# Mutations in a minibinder designed against a VRR-NUC domain-containing protein

## The starting design

The starting design was a helical minibinder of 69 residues, modelled against the strands, loops and one helix of a VRR-NUC domain-containing protein.

Target sequence: MSESKLQKKILDWLKENGCWVFKTVVCNRSGIPDVIGCTPKGRLFGIEVKYGSNKASQLQEYNLREIAKRGGIAILAYDLETVKKEISNE

Starting binder: GGSPSDEKEFLFSEEEAKRGVRMLKRAFKRNPGAKELLIEFIKEIIEENKDYPKIVRMKKAFLKLVEKA

The two are predicted to dock like this:
Amino acid sequence: MSESKLQKKILDWLKENGCWVFKTVVCNRSGIPDVIGCTPKGRLFGIEVKYGSNKASQLQEYNLREIAKRGGIAILAYDLETVKKEISNE
Amino acid sequence: GGSPSDEKEFLFSEEEAKRGVRMLKRAFKRNPGAKELLIEFIKEIIEENKDYPKIVRMKKAFLKLVEKA
Repeated sequence: MSESKLQKKILDWLKENGCWVFKTVVCNRSGIPDVIGCTPKGRLFGIEVKYGSNKASQLQEYNLREIAKRGGIAILAYDLETVKKEISNE
Repeated sequence: GGSPSDEKEFLFSEEEAKRGVRMLKRAFKRNPGAKELLIEFIKEIIEENKDYPKIVRMKKAFLKLVEKA
């Protein structure tokens, strides 16, 4: 419930700010980030959305590291402000 | 406003797909390994969800866009 609402806020903000985004619809065992997209300046990003005390799994952390390793923006986000900072920082 | 893809659950509008390809091309030029990683992610999603034809169809179309970029 709360994680879903946070994810929607993140998706809405990304779209409003020119990003091209897609949501991974059903992908819980692969650990692929919930939101994948590209900024207007051409930066790939992956965002794992968590709420409260929920933690990223080892597989989720691995996939975020793989994105960062290839020069993308890897974000583990507990709130919208983290996403805004990381994406706006370019 | 609403879009035909919302109602028919199609993937991306033609305009969104074109925009996506342009932005992905930029990203892949900037991050050469990112294309292979994204393709790998999509293939894993397809395999994990092979019992859900709608998801498979959506993600195969996305895979095609990514491969095009």

The binder's second helix lay across target Trp20 and the stretch from Cys38 to Arg43, and the following loop reached target Arg70. From the third helix, Leu37, Phe41 and Ile45 covered a largely nonpolar target surface including Ile32 and Ile67. Binder Phe62, in the fourth helix, met target Trp20 and Phe22.

Nothing was assayed; all structures and effects on binding were computed. Each variant was made from, and compared with, the best design so far, called the template.

## F10Y and N31Q

The binder bearing F10Y and N31Q was predicted to engage the target more tightly than the starting design, and became the template. The longer Gln31 kept its loop's contacts with target Arg70 and Gly71, reached Arg43 and hydrogen-bonded to the Leu44 backbone. Binder Tyr10 grazed target Lys23, where phenylalanine had made no lasting contact. Either mutation could have contributed.

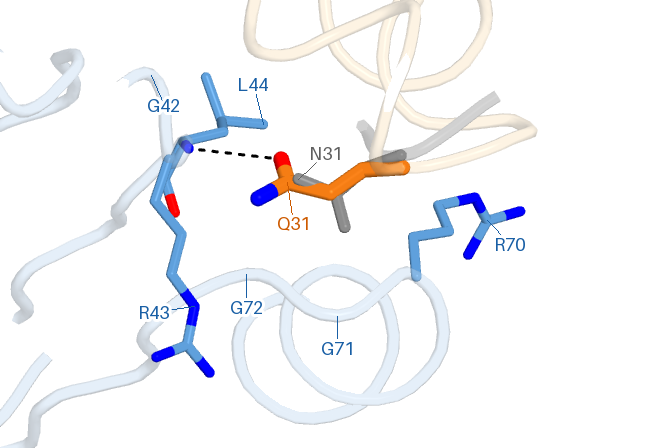
N31Q near target Arg43, Leu44 and Arg70, with the old side chain gray, the new one orange and target residues blue. Throughout, dashed lines are the polar contacts of just the one model drawn; the text counts only contacts that most of the models share.

## E7R and G20H

E7R with G20H seemed to diminish predicted affinity and was dropped. Binder position 7 stayed off the target. His20, in the second helix, rested against target Trp20, which glycine had only brushed, but binder Glu16 and Arg19 lost their hydrogen bonds to target Trp20 and Gly18. The ring may have disturbed the local fit, although its effect was not isolated.

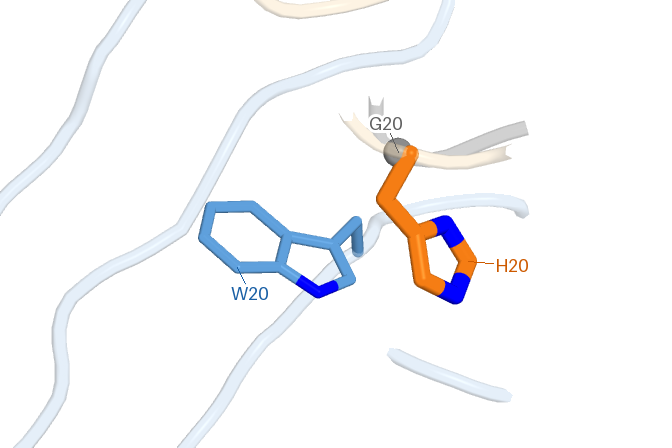
G20H beside target Trp20.

## G33A and E44D

The computed verdict on G33A with E44D was unchanged binding, so the template stayed. In the binder's loop, Ala33 exchanged glycine's backbone hydrogen bond to target Arg70 for nonpolar contact. Asp44, like the glutamate before it, only skirted target Ser30 and Ile32.

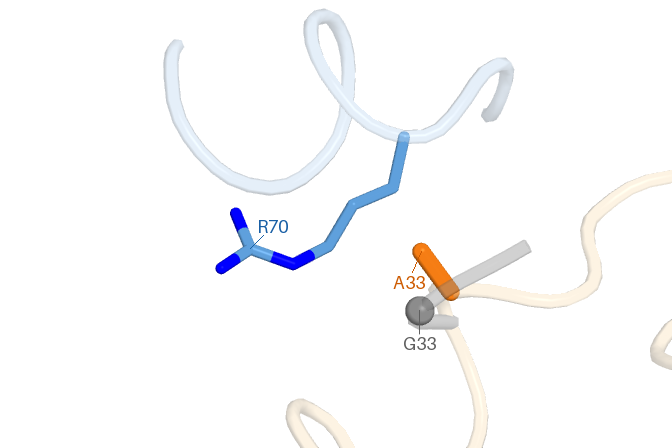
G33A beside target Arg70.

## I42T

I42T was expected to leave affinity intact and was not retained. Neither side chain at this third-helix position contacted the target steadily, which probably explained the tolerance for a smaller, polar residue.

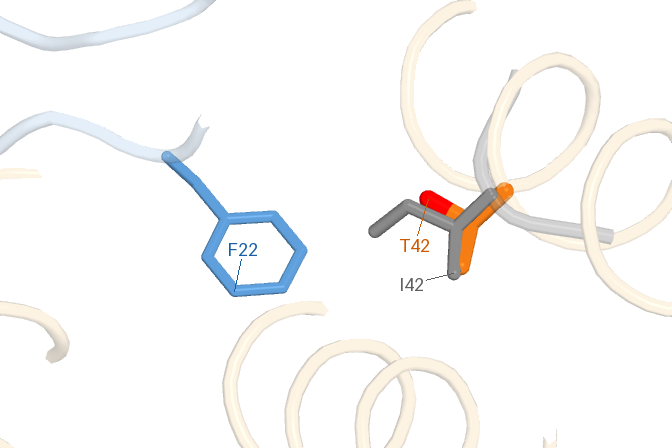
I42T with target Phe22.

## G33Y

G33Y brought no departure from the template in predicted affinity and was set aside. Tyr33 lost the backbone hydrogen bond to target Arg70 and made only glancing contact. As with alanine, that bond appeared dispensable.

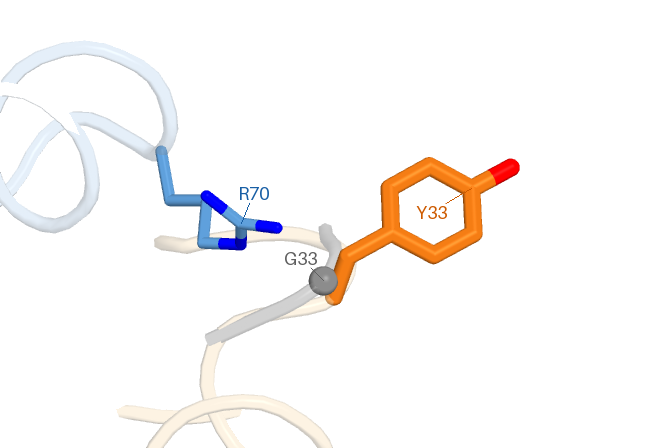
G33Y beside target Arg70.

## G20Y and Q31E

The variant with G20Y and Q31E was predicted to be a far worse binder than the template and was discarded. It could not be placed reliably on the target, so contacts offered no explanation. Glutamate cannot donate hydrogen bonds to backbone carbonyls as glutamine can, and tyrosine might have crowded target Trp20, but both ideas remained conjecture.

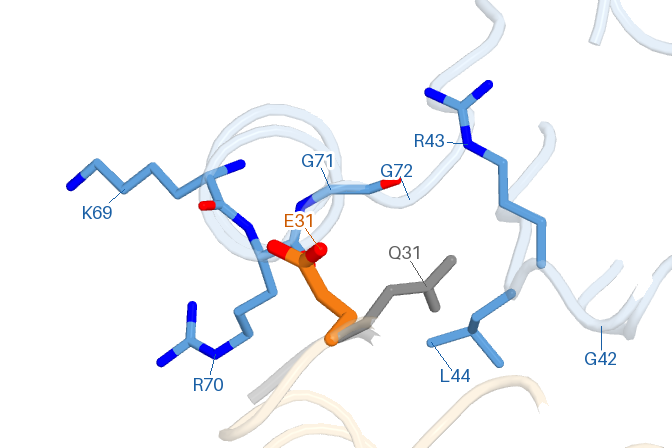
Q31E laid onto the template's pose, near target Arg43, Leu44 and Arg70.

## G20F and A34I

The binder bearing G20F and A34I was modelled to engage the target about as tightly as the template, which was kept. Phe20 settled against target Trp20, and Ile34 firmed up alanine's marginal contacts with target Leu44 and Arg70. However, binder Glu16 and Leu24 lost their interactions with target Trp20, perhaps offsetting those gains. A ring at position 20 was therefore not always costly.

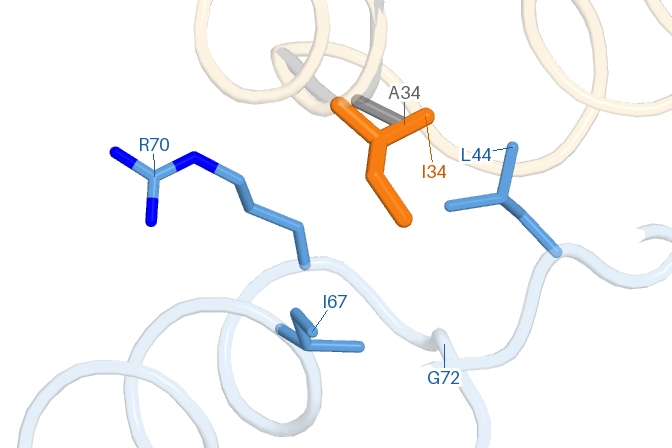
A34I near target Leu44, Ile67 and Arg70.

## Y10Q and E44Q

Y10Q with E44Q seemed to leave predicted affinity intact and was not adopted. Binder position 10 lost its faint contact with target Lys23, while Gln44 hydrogen-bonded to target Ser30 and lay against Ile32. These effects were either small or mutually cancelling.

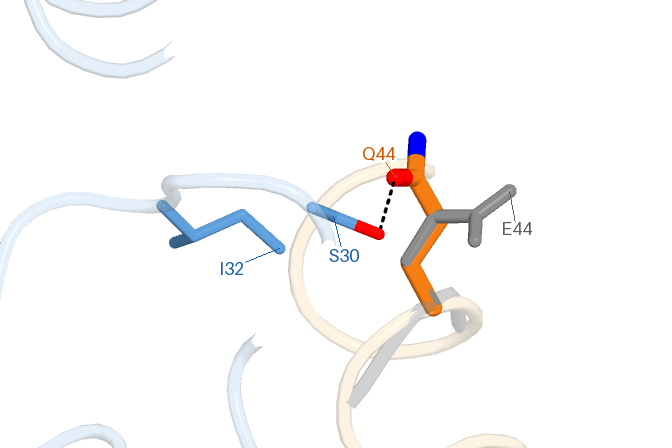
E44Q beside target Ser30 and Ile32.

## Q31M

The computed verdict on Q31M was unchanged binding, and glutamine stayed. Methionine gave up the hydrogen bond to target Leu44 but nestled among target Arg43, Leu44, Arg70, Gly71 and Gly72. Filling this site apparently served as well as bonding to it.

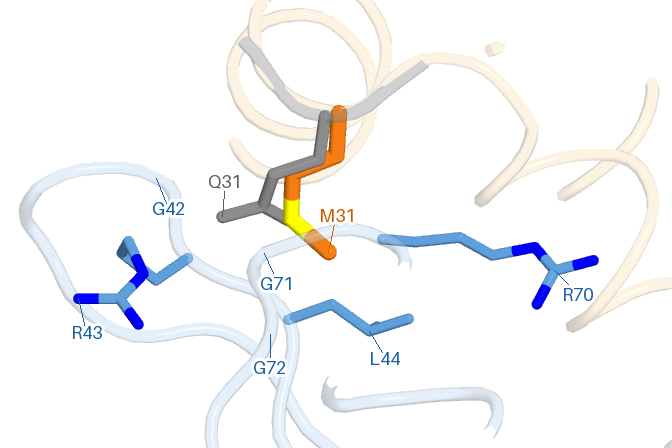
Q31M among target Arg43, Leu44 and Arg70 to Gly72.

## G2P

G2P was expected to raise affinity and entered the template. Neither glycine nor proline at this N-terminal position made steady contact with the target. Nearby, binder Glu9 gained a salt bridge to target Lys23 and Tyr10 gained contact with target Thr24, while the second helix lost some contacts. Proline restricts the backbone and may have helped position the first helix, an indirect effect that the contacts could not establish.

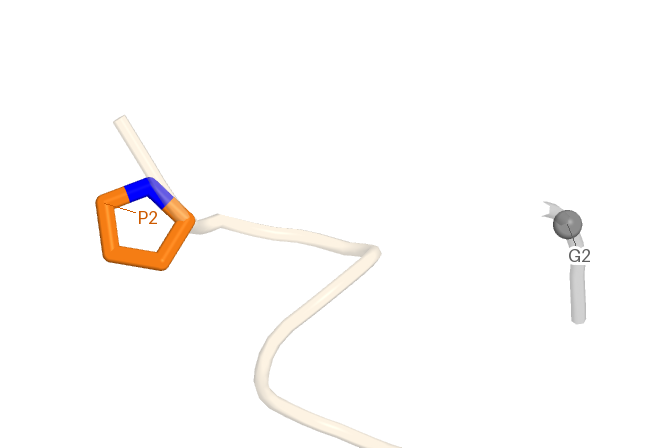
G2P, with the old binder laid onto the new pose and no target residue close enough to draw.

## Y10E and G33N

Y10E with G33N brought a decline in predicted affinity and was rejected. Binder Tyr10 had by now come to lie along target Lys23 to Val26, hydrogen-bonding to the Val25 backbone. Glutamate held none of these contacts, and the neighboring Glu9 salt bridge also disappeared. Asn33 preserved the backbone bond to target Arg70, making position 10 the likelier cause. Glutamine had been tolerated there, but before tyrosine made these contacts.

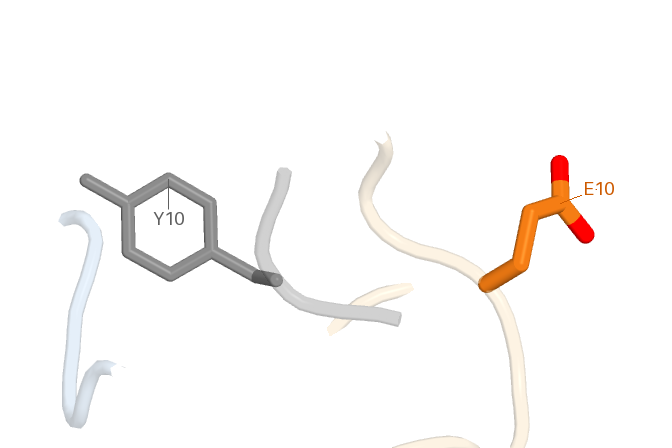
Y10E, with the old binder laid onto the new pose and no target residue close enough to draw.

## E9K and K59Q

The variant with E9K and K59Q was predicted to be a better binder and became the template. Lys9 forfeited the salt bridge to target Lys23, and Gln59, in the fourth helix, touched target Phe22 less than lysine had. The contacts thus did not explain the gain. Removing a positive charge near target Lys23 through K59Q might have helped, but this mutation was not isolated.

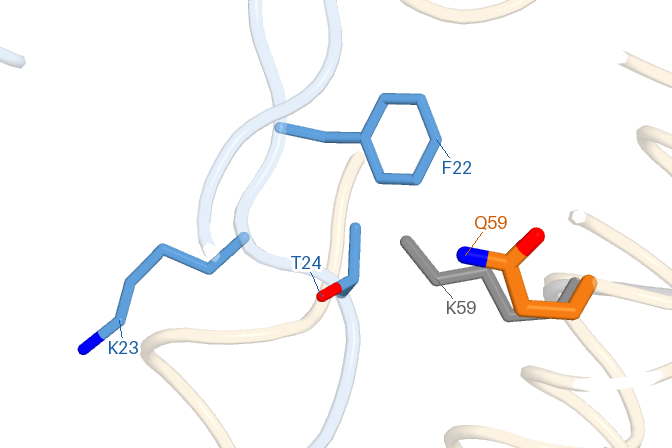
K59Q near target Phe22, Lys23 and Thr24.

## Q31A and F62Y

The binder bearing Q31A and F62Y was predicted to engage the target far less tightly than the template and was discarded. Alanine lost glutamine's contact with target Arg43 and its hydrogen bonds to the Leu44 and Gly71 backbones. Tyr62 still met target Trp20 and Phe22, but brought a hydroxyl to that aromatic patch. Binder Tyr10 also lost contact with target Lys23 to Val25. Emptying the site at position 31 plausibly hurt, though F62Y could not be excluded.

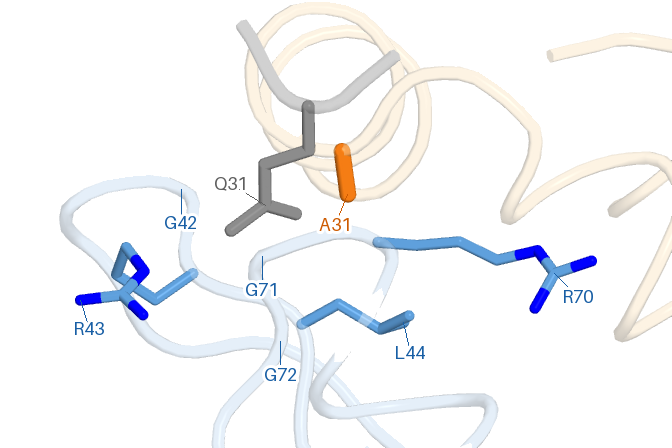
Q31A near target Arg43, Leu44, Arg70 and Gly71.

## K9E and Y10L

K9E with Y10L seemed to leave predicted affinity intact, and the template stood. Glu9 restored the salt bridge to target Lys23, and Leu10 covered target Lys23 to Val26 as tyrosine had. Nonpolar bulk, rather than a ring specifically, appeared to suit this valine-containing stretch.

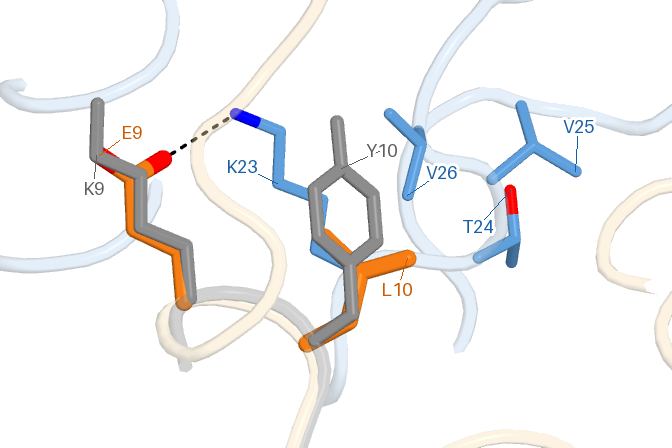
Y10L and K9E along target Lys23 to Val26.

## L24K and E48W

The computed verdict on L24K with E48W was greatly reduced binding, and both were dropped. Binder Lys24 kept leucine's contact with target Cys38 and added Trp20, but placed a charge against nonpolar surface. Trp48 touched target Cys27, Arg29 and Ser30, yet lost glutamate's contact with Val25 and its hydrogen bond to the Arg29 backbone. Either mismatch could have accounted for the loss.

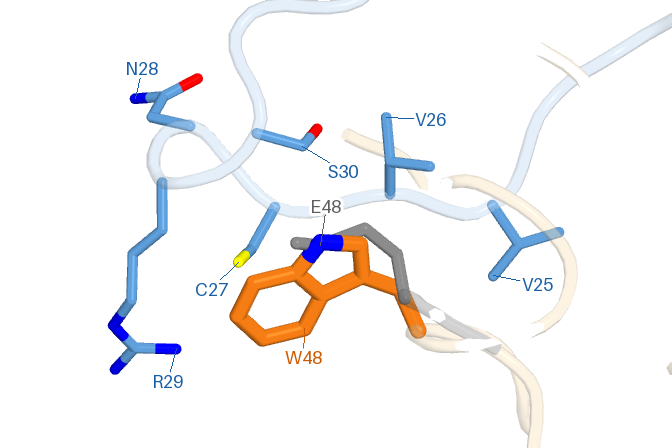
E48W beside the target loop from Val25 to Ser30.

## K9E and Q31N

K9E with Q31N was expected to leave affinity intact and was not retained. Glu9 again paired with target Lys23. The shorter Asn31 lost target Arg43, Leu44 and Gly71 but hydrogen-bonded to the Arg70 backbone. Glutamine thus appeared replaceable here, cautioning against crediting it alone for the first variant's gain.

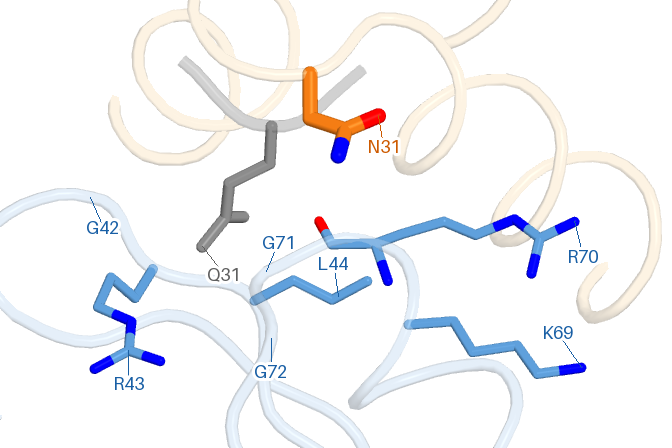
Q31N near target Arg43, Leu44, Arg70 and Gly71.

## R26K and E44M

R26K with E44M brought no departure in predicted affinity, leaving the template in place. Binder Lys26 traded arginine's hydrogen bond to the target Pro40 backbone for contact with Gly42. Met44 lay against target Ile32 as glutamate had, again suggesting a permissive position.

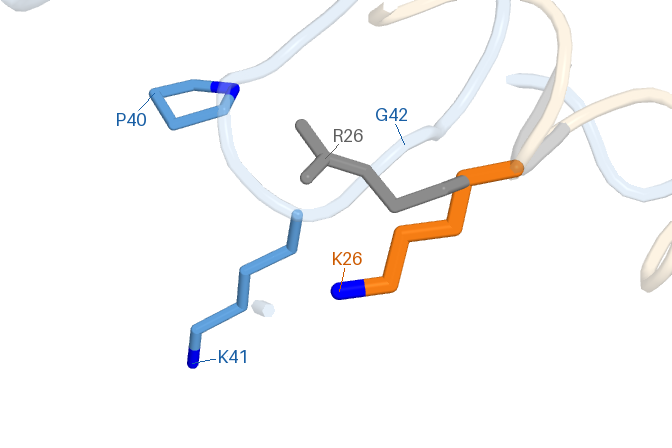
R26K near target Pro40, Lys41 and Gly42.

## The final design

The best design carried G2P, E9K, F10Y, N31Q and K59Q. It was predicted to bind far better than the starting design, with a confidently modelled interface.

Final binder: GPSPSDEKKYLFSEEEAKRGVRMLKRAFKRQPGAKELLIEFIKEIIEENKDYPKIVRMQKAFLKLVEKA

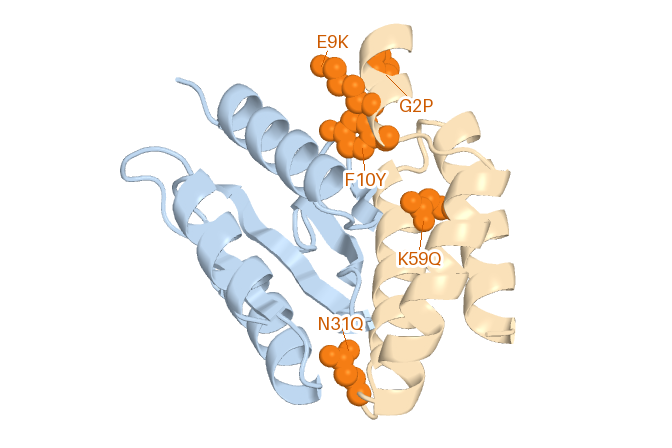
The final complex, with the target pale blue, the binder pale orange and side chains differing from the start as orange spheres.

## What the target wants from a binder

The predictions favored a broad nonpolar interface edged by hydrogen bonds to the target backbone. Binder Phe12, Met23 and Phe62 gathered around target Trp20, while Leu37, Phe41 and Ile45 covered the surface around target Ile32 and Ile67. Of these, only Phe62 was varied, so their importance was inferred from the structure.

At binder position 10, the predictions favored tyrosine or leucine against target Lys23 to Val26. Position 31 accepted glutamine, methionine or asparagine, each able to fill or hydrogen-bond to the site by target Arg70. Leu24 and Glu48 were best left in place, and Pro2 helped without touching the target. Gln59 was favored together with Lys9, although position 9 also accepted glutamate. Positions 26, 33, 42 and 44 tolerated change.

The pairs to avoid were E7R with G20H, Y10E with G33N and, above all, G20Y with Q31E, Q31A with F62Y and L24K with E48W; none of these losses could be assigned to one mutation. Added contacts alone did not reliably raise predicted affinity.